Q: The target is an XRE-family HTH domain transcriptional regulator from Rhodocyclus.

Target sequence: MSSVHDRFPRLVRQLRKARGWSQEQLAEQADLNRSYVGEIERGTAAPSLQTAEKLAQALDLQLSALLAQCERSAQGAAAAHARRGVFDGYSLLSRAESKE

Starting minibinder sequence: SPEAEAAARQRELRELQDVIDMLERLVTRTARSDASNATKRRQLRKLRRLADDTELDLVLAYAPDGNASPEVRELIAALQRTARARRRLEARAA

Co-folded model of the target and the binder:
Amino acid sequence: MSSVHDRFPRLVRQLRKARGWSQEQLAEQADLNRSYVGEIERGTAAPSLQTAEKLAQALDLQLSALLAQCERSAQGAAAAHARRGVFDGYSLLSRAESKE
Amino acid sequence: SPEAEAAARQRELRELQDVIDMLERLVTRTARSDASNATKRRQLRKLRRLADDTELDLVLAYAPDGNASPEVRELIAALQRTARARRRLEARAA
């Protein structure tokens, strides 16, 4: 069972790569040192809460959402959970829109 | 079969596109409403949580190790465009 400490940097790397960003681009967006971003992603440096918040802000995501996802991934059901999330979001938005 | 799995994936990606389109419409509707600025901020925050959860679900399910197909990359870009529009509207409501 991996911890939030181990999963957060992996999630950051995954989100960065999915956007096509280099580590340098993420560091610039987060106002962090490029070498330090590399160390965080490799797990050789642990980010402070302030640093984690800078990374979340650079990705334009709430830190609470990232941490919640790290907790869900530790439970080993990420793909099944992701599909449920899509369904729940679609159902909620569809009801809200139809009230027009 | 590989064909059935591909078809299921394409259906899910189309559903995600529909969710993104709905998020964009709801952001615009919230901004144009007669609600107070405090109410608009609260509503936009809820939409942000949905958008963030949608992006995370998309990346975890369809961008393993961050490797995204062009179709998946375009959906991520659409979510990011919605986030930028929402930020501008939140700033005006503050």

A: The structures and the effect of every change are computed predictions, not measurements.

Q: In the binder's helix 2, D57 only grazes target Q69, H81, A82, G85 and V86. Does D57Y improve binding, or is it a liability?

A: It improves predicted binding. The tyrosine packs against target A79, A82 and R83, and binder L16 and D53 pick up target F87 and G85, though a few other contacts lapse. The small alanines probably leave a nonpolar surface that a ring covers better than a short, charged side chain. This variant becomes the working design.

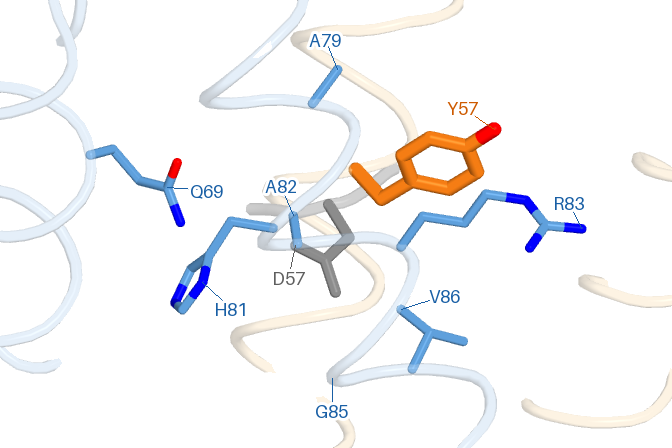
D57Y near target A79, A82 and R83, with the old side chain gray, the new one orange and target residues blue. Only one of the repeated predictions is pictured each time, with dashes for its possible hydrogen bonds; the text counts only contacts that most of the models share.

Q: Binder E3, in helix 1, has no lasting contact with the target. Can you tell me whether E3S improves or worsens binding?

A: Neither; it looks neutral in the prediction. Serine makes no lasting contact either, so the position seems to lie outside the interface. The working design keeps E3.

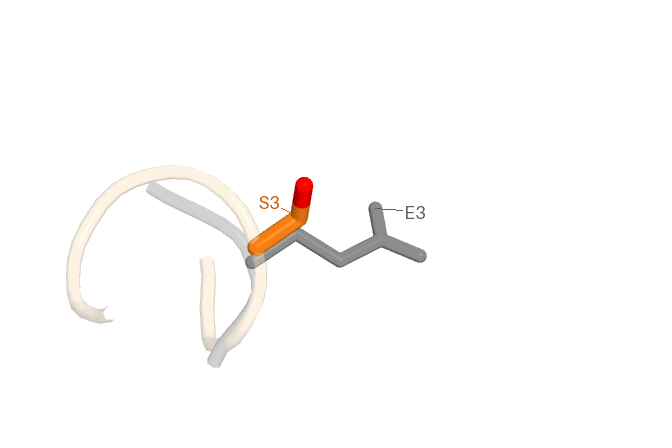
E3S, with no target residue near enough to draw.

Q: Binder V59, in helix 2, rests against target Q14, L15 and A18, with a backbone hydrogen bond to Q14. Summarise the binding consequence of V59Y.

A: Greatly reduced predicted binding. Tyrosine finds no stable contact, the binder shifts, and its links from D52 to target L61 and Q62 and from E55 to target R19 disappear. The ring is probably too large for the space valine fills, so V59 stays.

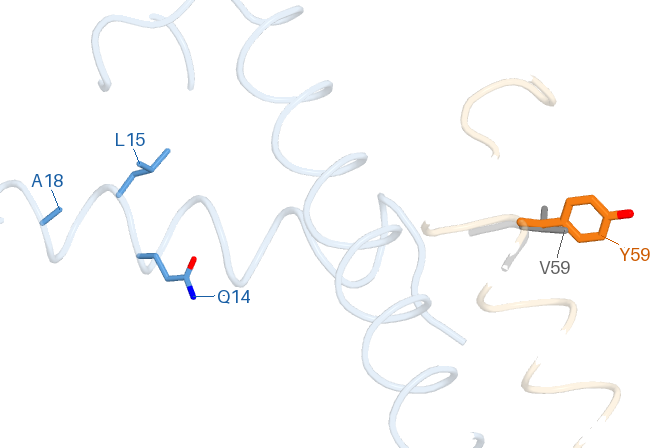
V59Y with target Q14, L15 and A18.

Q: Binder D53, in helix 2, lies against target G85 and V86, while loop residue D65 has a backbone hydrogen bond to target K17. Should I expect D53W with D65Y to leave binding intact, or change it?

A: Expect a change, much for the worse. Tryptophan adds target H81 and A82, and the loop bond survives, but binder D52 loses its bond to the target's Q62 backbone and binder L56 leaves target L15. Added bulk may displace helix 2, although neither change can be blamed alone. Both are dropped.

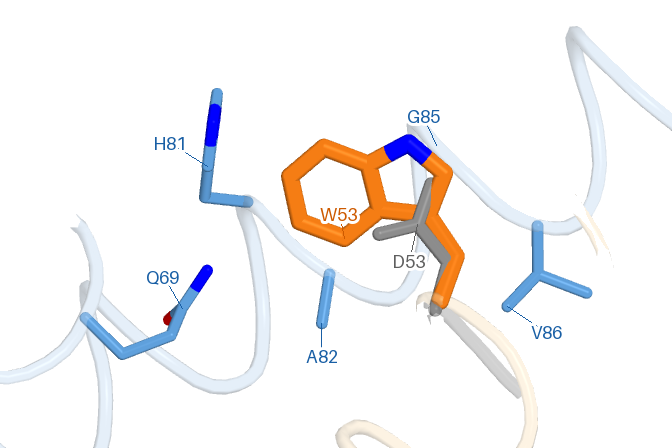
D53W with target H81, A82, G85 and V86.

Q: On binder helix 2, Q43 brushes target L93, and L56 packs against target L15, A65 and Q69. Does Q43T with L56T improve binding, or is it a liability?

A: It's a large predicted liability. Binder T43 has no steady partner, and T56 trades the leucine's contacts for target A82. Binder E15 and L16 also lose target F87. Shortening a well-packed hydrophobic side chain is a plausible cause, though the variant doesn't isolate it. Neither change is kept.

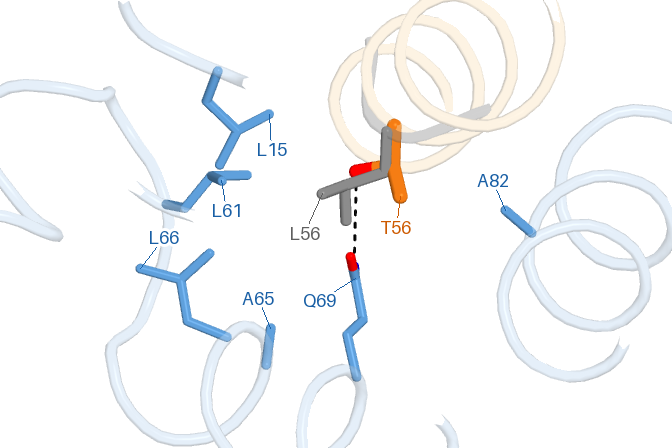
L56T with target L15, A65, Q69 and A82.

Q: Binder I76, in helix 3, touches target A18. Can you tell me whether I76V improves or worsens binding?

A: Neither; modelled binding is about the same. Valine touches target R19 instead, so one small contact may simply replace another. The working design retains I76.

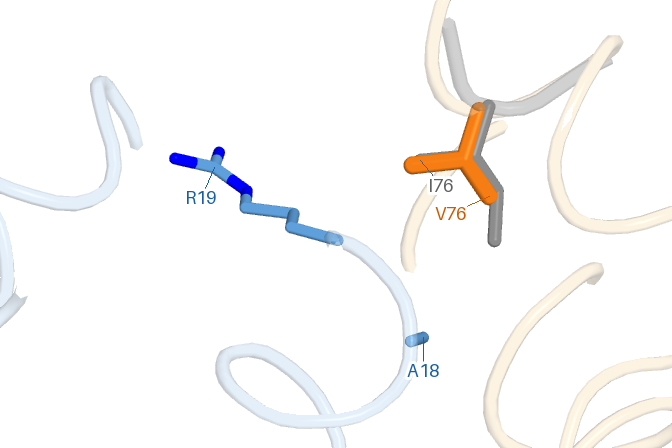
I76V with target A18 and R19.

Q: Binder L16, in helix 1, sits against target F87. Summarise the binding consequence of L16D.

A: Reduced binding is predicted. Aspartate only skims target R83, and along the same binder helix E15, V19 and M22 lose target F87, Y90 and L93, respectively. A carboxylate is probably a poor substitute for leucine beside an aromatic ring. L16 stays.

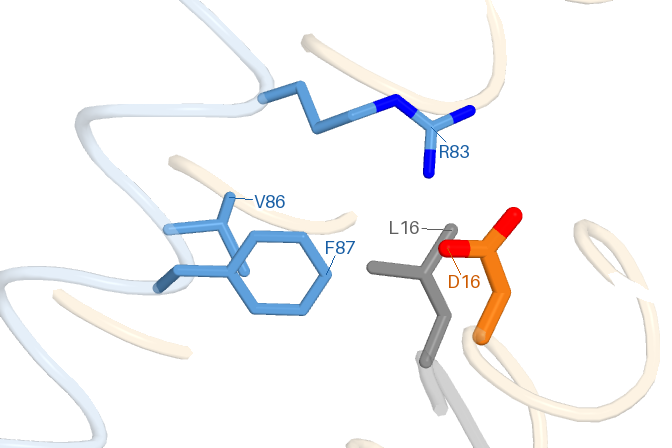
L16D with target R83, V86 and F87.

Q: In binder helix 3, Q80 contacts target R19, and R87 forms a salt bridge with target D60. Should I expect Q80Y with R87H to leave binding intact, or change it?

A: Change it for the worse, by the prediction. Tyrosine spreads over target R19, W21 and D60, and histidine hydrogen-bonds to D60, but the salt bridge goes, as does binder L56's contact with target L15. Those losses may outweigh the new packing, though each change's share is unknown. The pair is set aside.

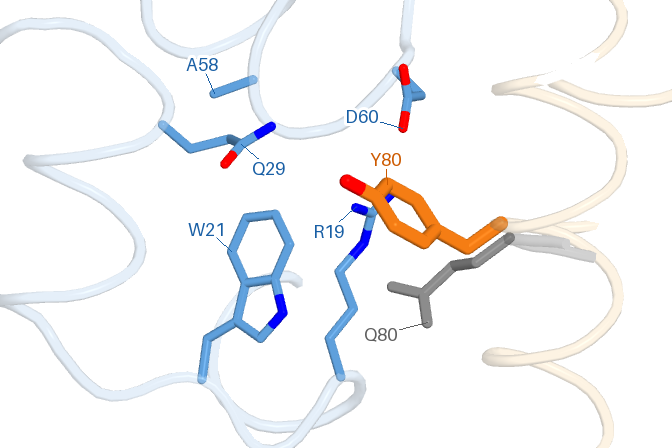
Q80Y with target R19, W21 and D60.

Q: A63, in the binder's loop, makes a backbone hydrogen bond to target Q14. Does A63I improve binding, or is it a liability?

A: It's a serious liability for computed binding. That bond remains, but binder D65 and G66 lose their backbone bonds to target K17 and A18, and binder I76 comes off A18. A bulky, branched residue likely disturbs the loop shape that aligns these bonds. Alanine is retained.

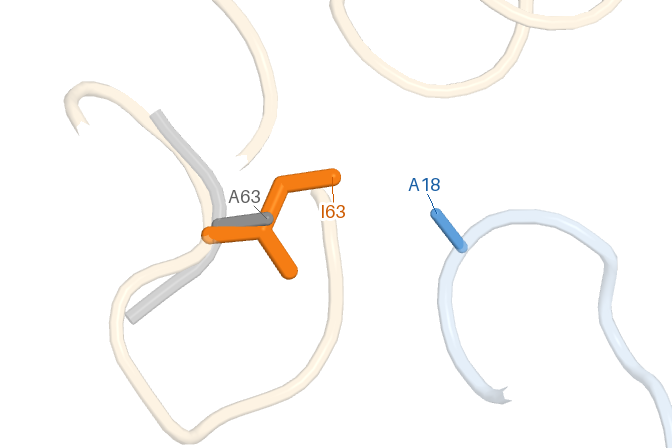
A63I with target A18.

Q: Binder R48, in helix 2, leans on target Q62. Can you tell me whether R48M improves or worsens binding?

A: It worsens predicted binding. Methionine still touches target Q62, so the contacts don't explain the drop. Arginine's charge may matter near target D60, with which it forms a salt bridge in the starting design. R48 stays.

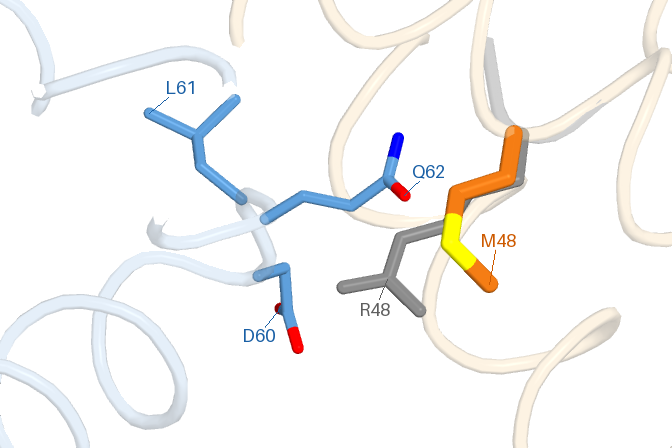
R48M with target D60, L61 and Q62.

Q: R48W puts a large ring in place of the same arginine beside target Q62. Summarise the binding consequence.

A: Sharply reduced binding is expected. Tryptophan also keeps the Q62 contact. Both replacements remove the positive charge, and the rigid ring may be harder to accommodate than flexible methionine. The working design is unchanged.

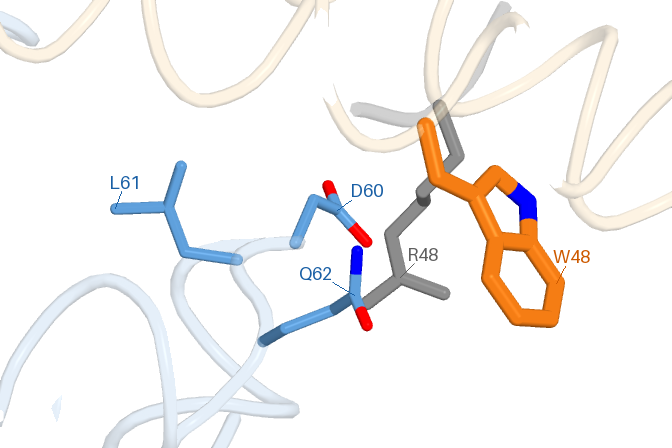
R48W with target D60, L61 and Q62.

Q: Binder L60, in helix 2, packs against target Q69, A78 and A79. Should I expect L60F to leave binding intact, or change it?

A: Expect it to change for the worse. Phenylalanine keeps those partners and adds target L11 and Q14, so no lost contact accounts for the result. The ring may crowd this end of the helix, and it isn't adopted.

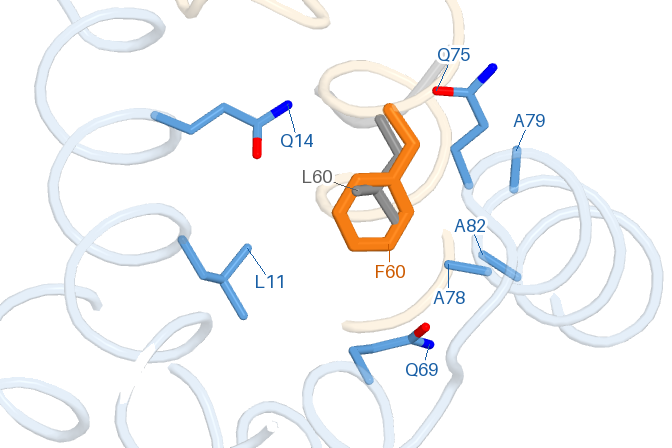
L60F with target L11, Q14, Q69, A78 and A79.

Q: The binder's loop residue P64 grazes target Q14, and its helix 3 residue I76 touches target A18. Does P64I with I76L improve binding, or is it a liability?

A: It's a major predicted liability. Binder I64 only brushes target Q75, L76 has no steady partner, and binder L16, D52 and L56 lose contacts farther away. Removing proline may loosen the loop, or leucine may fit poorly; the variant can't separate these. Neither is carried forward.

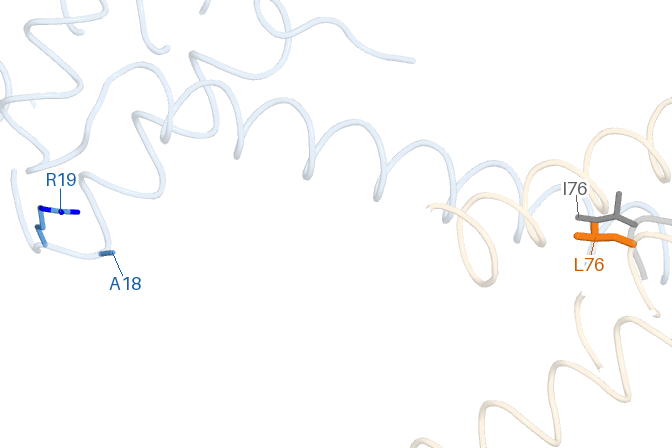
I76L with target A18 and R19.

Q: Return to binder R48, against target Q62, and binder D65, backbone-bonded to target K17. Can you tell me whether R48Y with D65F improves or worsens binding?

A: It greatly worsens modelled binding. Tyrosine hardly reaches target Q62, phenylalanine preserves the loop bond, and binder L56 loses target L15. This fits the cost of the other R48 replacements, but D65F may contribute too. Both are discarded.

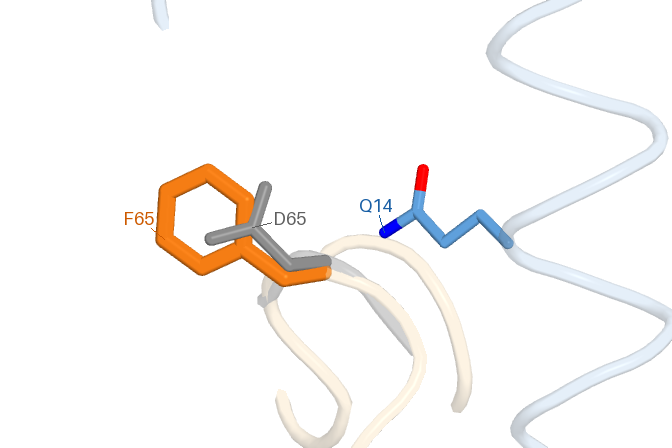
D65F with target Q14.

Q: R48L with V59I alters the binder's helix 2 where the arginine meets target Q62 and the valine meets target Q14, L15 and A18. Summarise the binding consequence.

A: Much weaker predicted binding. Leucine holds on to target Q62, and isoleucine keeps L15 and A18 but loses both the packing and the hydrogen bond with Q14. Position 59 may have little spare room, as V59Y suggests, but losing R48 could explain much of the drop. The working design takes neither.

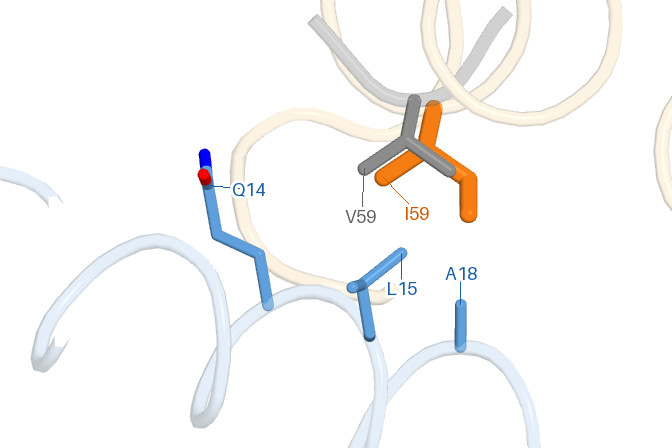
V59I with target Q14, L15 and A18.

Q: In binder helix 1, E15 lies against target F87 and R29 against target E100. Should I expect E15D with R29L to leave binding intact, or change it?

A: The prediction is a change for the worse. Aspartate still touches target F87, while leucine leaves E100 and just grazes E97. That acidic patch probably prefers arginine, though shortening binder E15 could also matter. The pair isn't kept.

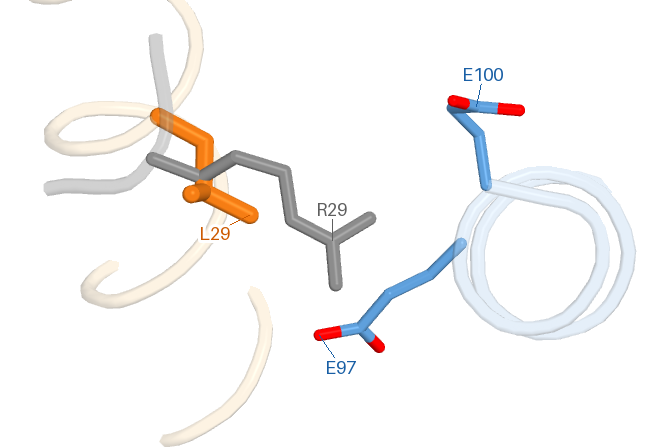
R29L with target E97 and E100.

Q: Binder E12, also in helix 1, forms a salt bridge with target R83. Does E12L improve binding, or is it a liability?

A: It's a predicted liability. Leucine makes only glancing contact with target R83 and F87, and binder L16 loses F87. The change apparently gives up a charge pair with little packing in return, so E12 remains.

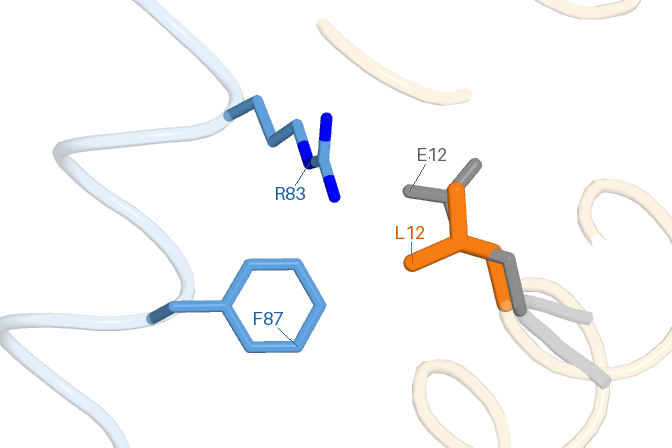
E12L with target R83 and F87.

Q: In binder helix 2, D52 touches target L61 and hydrogen-bonds to the Q62 backbone, while binder L60 rests on target Q69, A78 and A79. Can you tell me whether D52E with L60P improves or worsens binding?

A: It improves predicted binding by a large margin. Glutamate keeps aspartate's contacts and also packs against target Q62, while proline sits against target Q14. Binder E15 gains a salt bridge to target R83, binder V19 reaches target F87, and binder L56 swaps its packing with target Q69 for a backbone hydrogen bond. The longer acid may reach more comfortably, and proline may reshape the helix end, but neither can be credited alone. Both enter the working design.

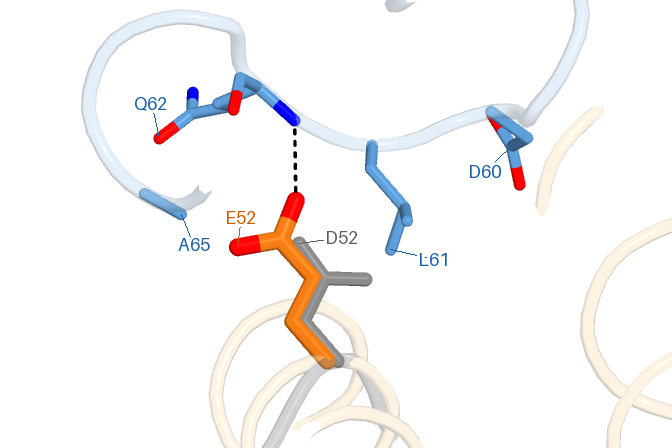
D52E with target D60, L61, Q62 and A65.

Q: Binder M22, in helix 1, nestles against target Y90, L93 and S94. Summarise the binding consequence of M22F.

A: Essentially unaltered predicted binding. Phenylalanine keeps those partners and adds target E97, but binder R25 loses its salt bridge to E97, and binder L50 trades target L93 for Y90. The gains and losses may cancel. M22 stays.

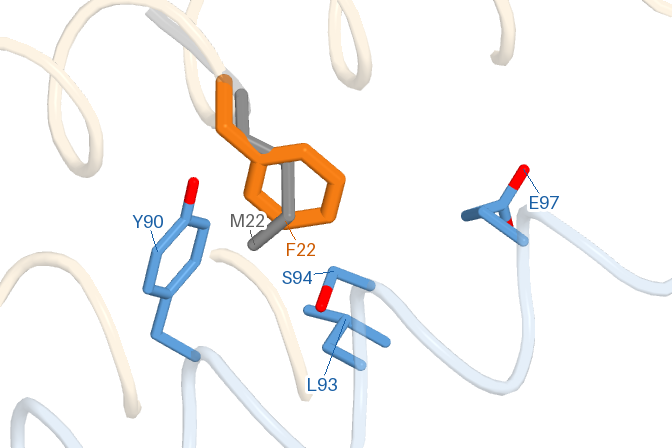
M22F with target Y90, L93, S94 and E97.

Q: Which design is best overall?

A: The one carrying D52E, D57Y and L60P. It is predicted to bind far better than the start, with a confidently modelled interface.

Final sequence: SPEAEAAARQRELRELQDVIDMLERLVTRTARSDASNATKRRQLRKLRRLAEDTELYLVPAYAPDGNASPEVRELIAALQRTARARRRLEARAA

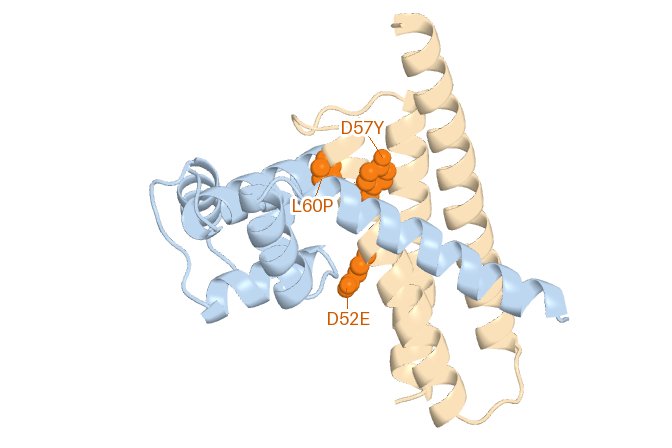
The final complex, with the target pale blue, the binder pale orange and the side chains changed by D52E, D57Y and L60P as orange spheres.

Q: What does this target want from a binder?

A: On binder helix 2, the predictions favor tyrosine at 57 over target A79, A82 and R83, leucine at 56 against target L15 and A65, and a compact valine at 59 against target Q14, L15 and A18. They favor glutamate at 52 and proline at 60 as a pair. The following loop does better with alanine than isoleucine at 63, probably because its backbone must line up with target Q14, K17 and A18.

Binder helix 1 supplies hydrophobic L16, V19 and M22 along target F87, Y90 and L93. Complementary charges surround this packing: binder E12 and E15 meet target R83, binder R25 and R29 meet the target's E97 and E100 patch, binder E55 meets target R19, and binder R86 and R87 meet target D60. Arginine is also favored at binder position 48, though its contacts don't show why.

The predictions argue against a large ring at binder position 48, 59 or 60, an acid at 16, and replacing the charge at 12 or 48 with a hydrophobic side chain. Touching more of the target is not enough: several larger side chains do so without improving predicted binding.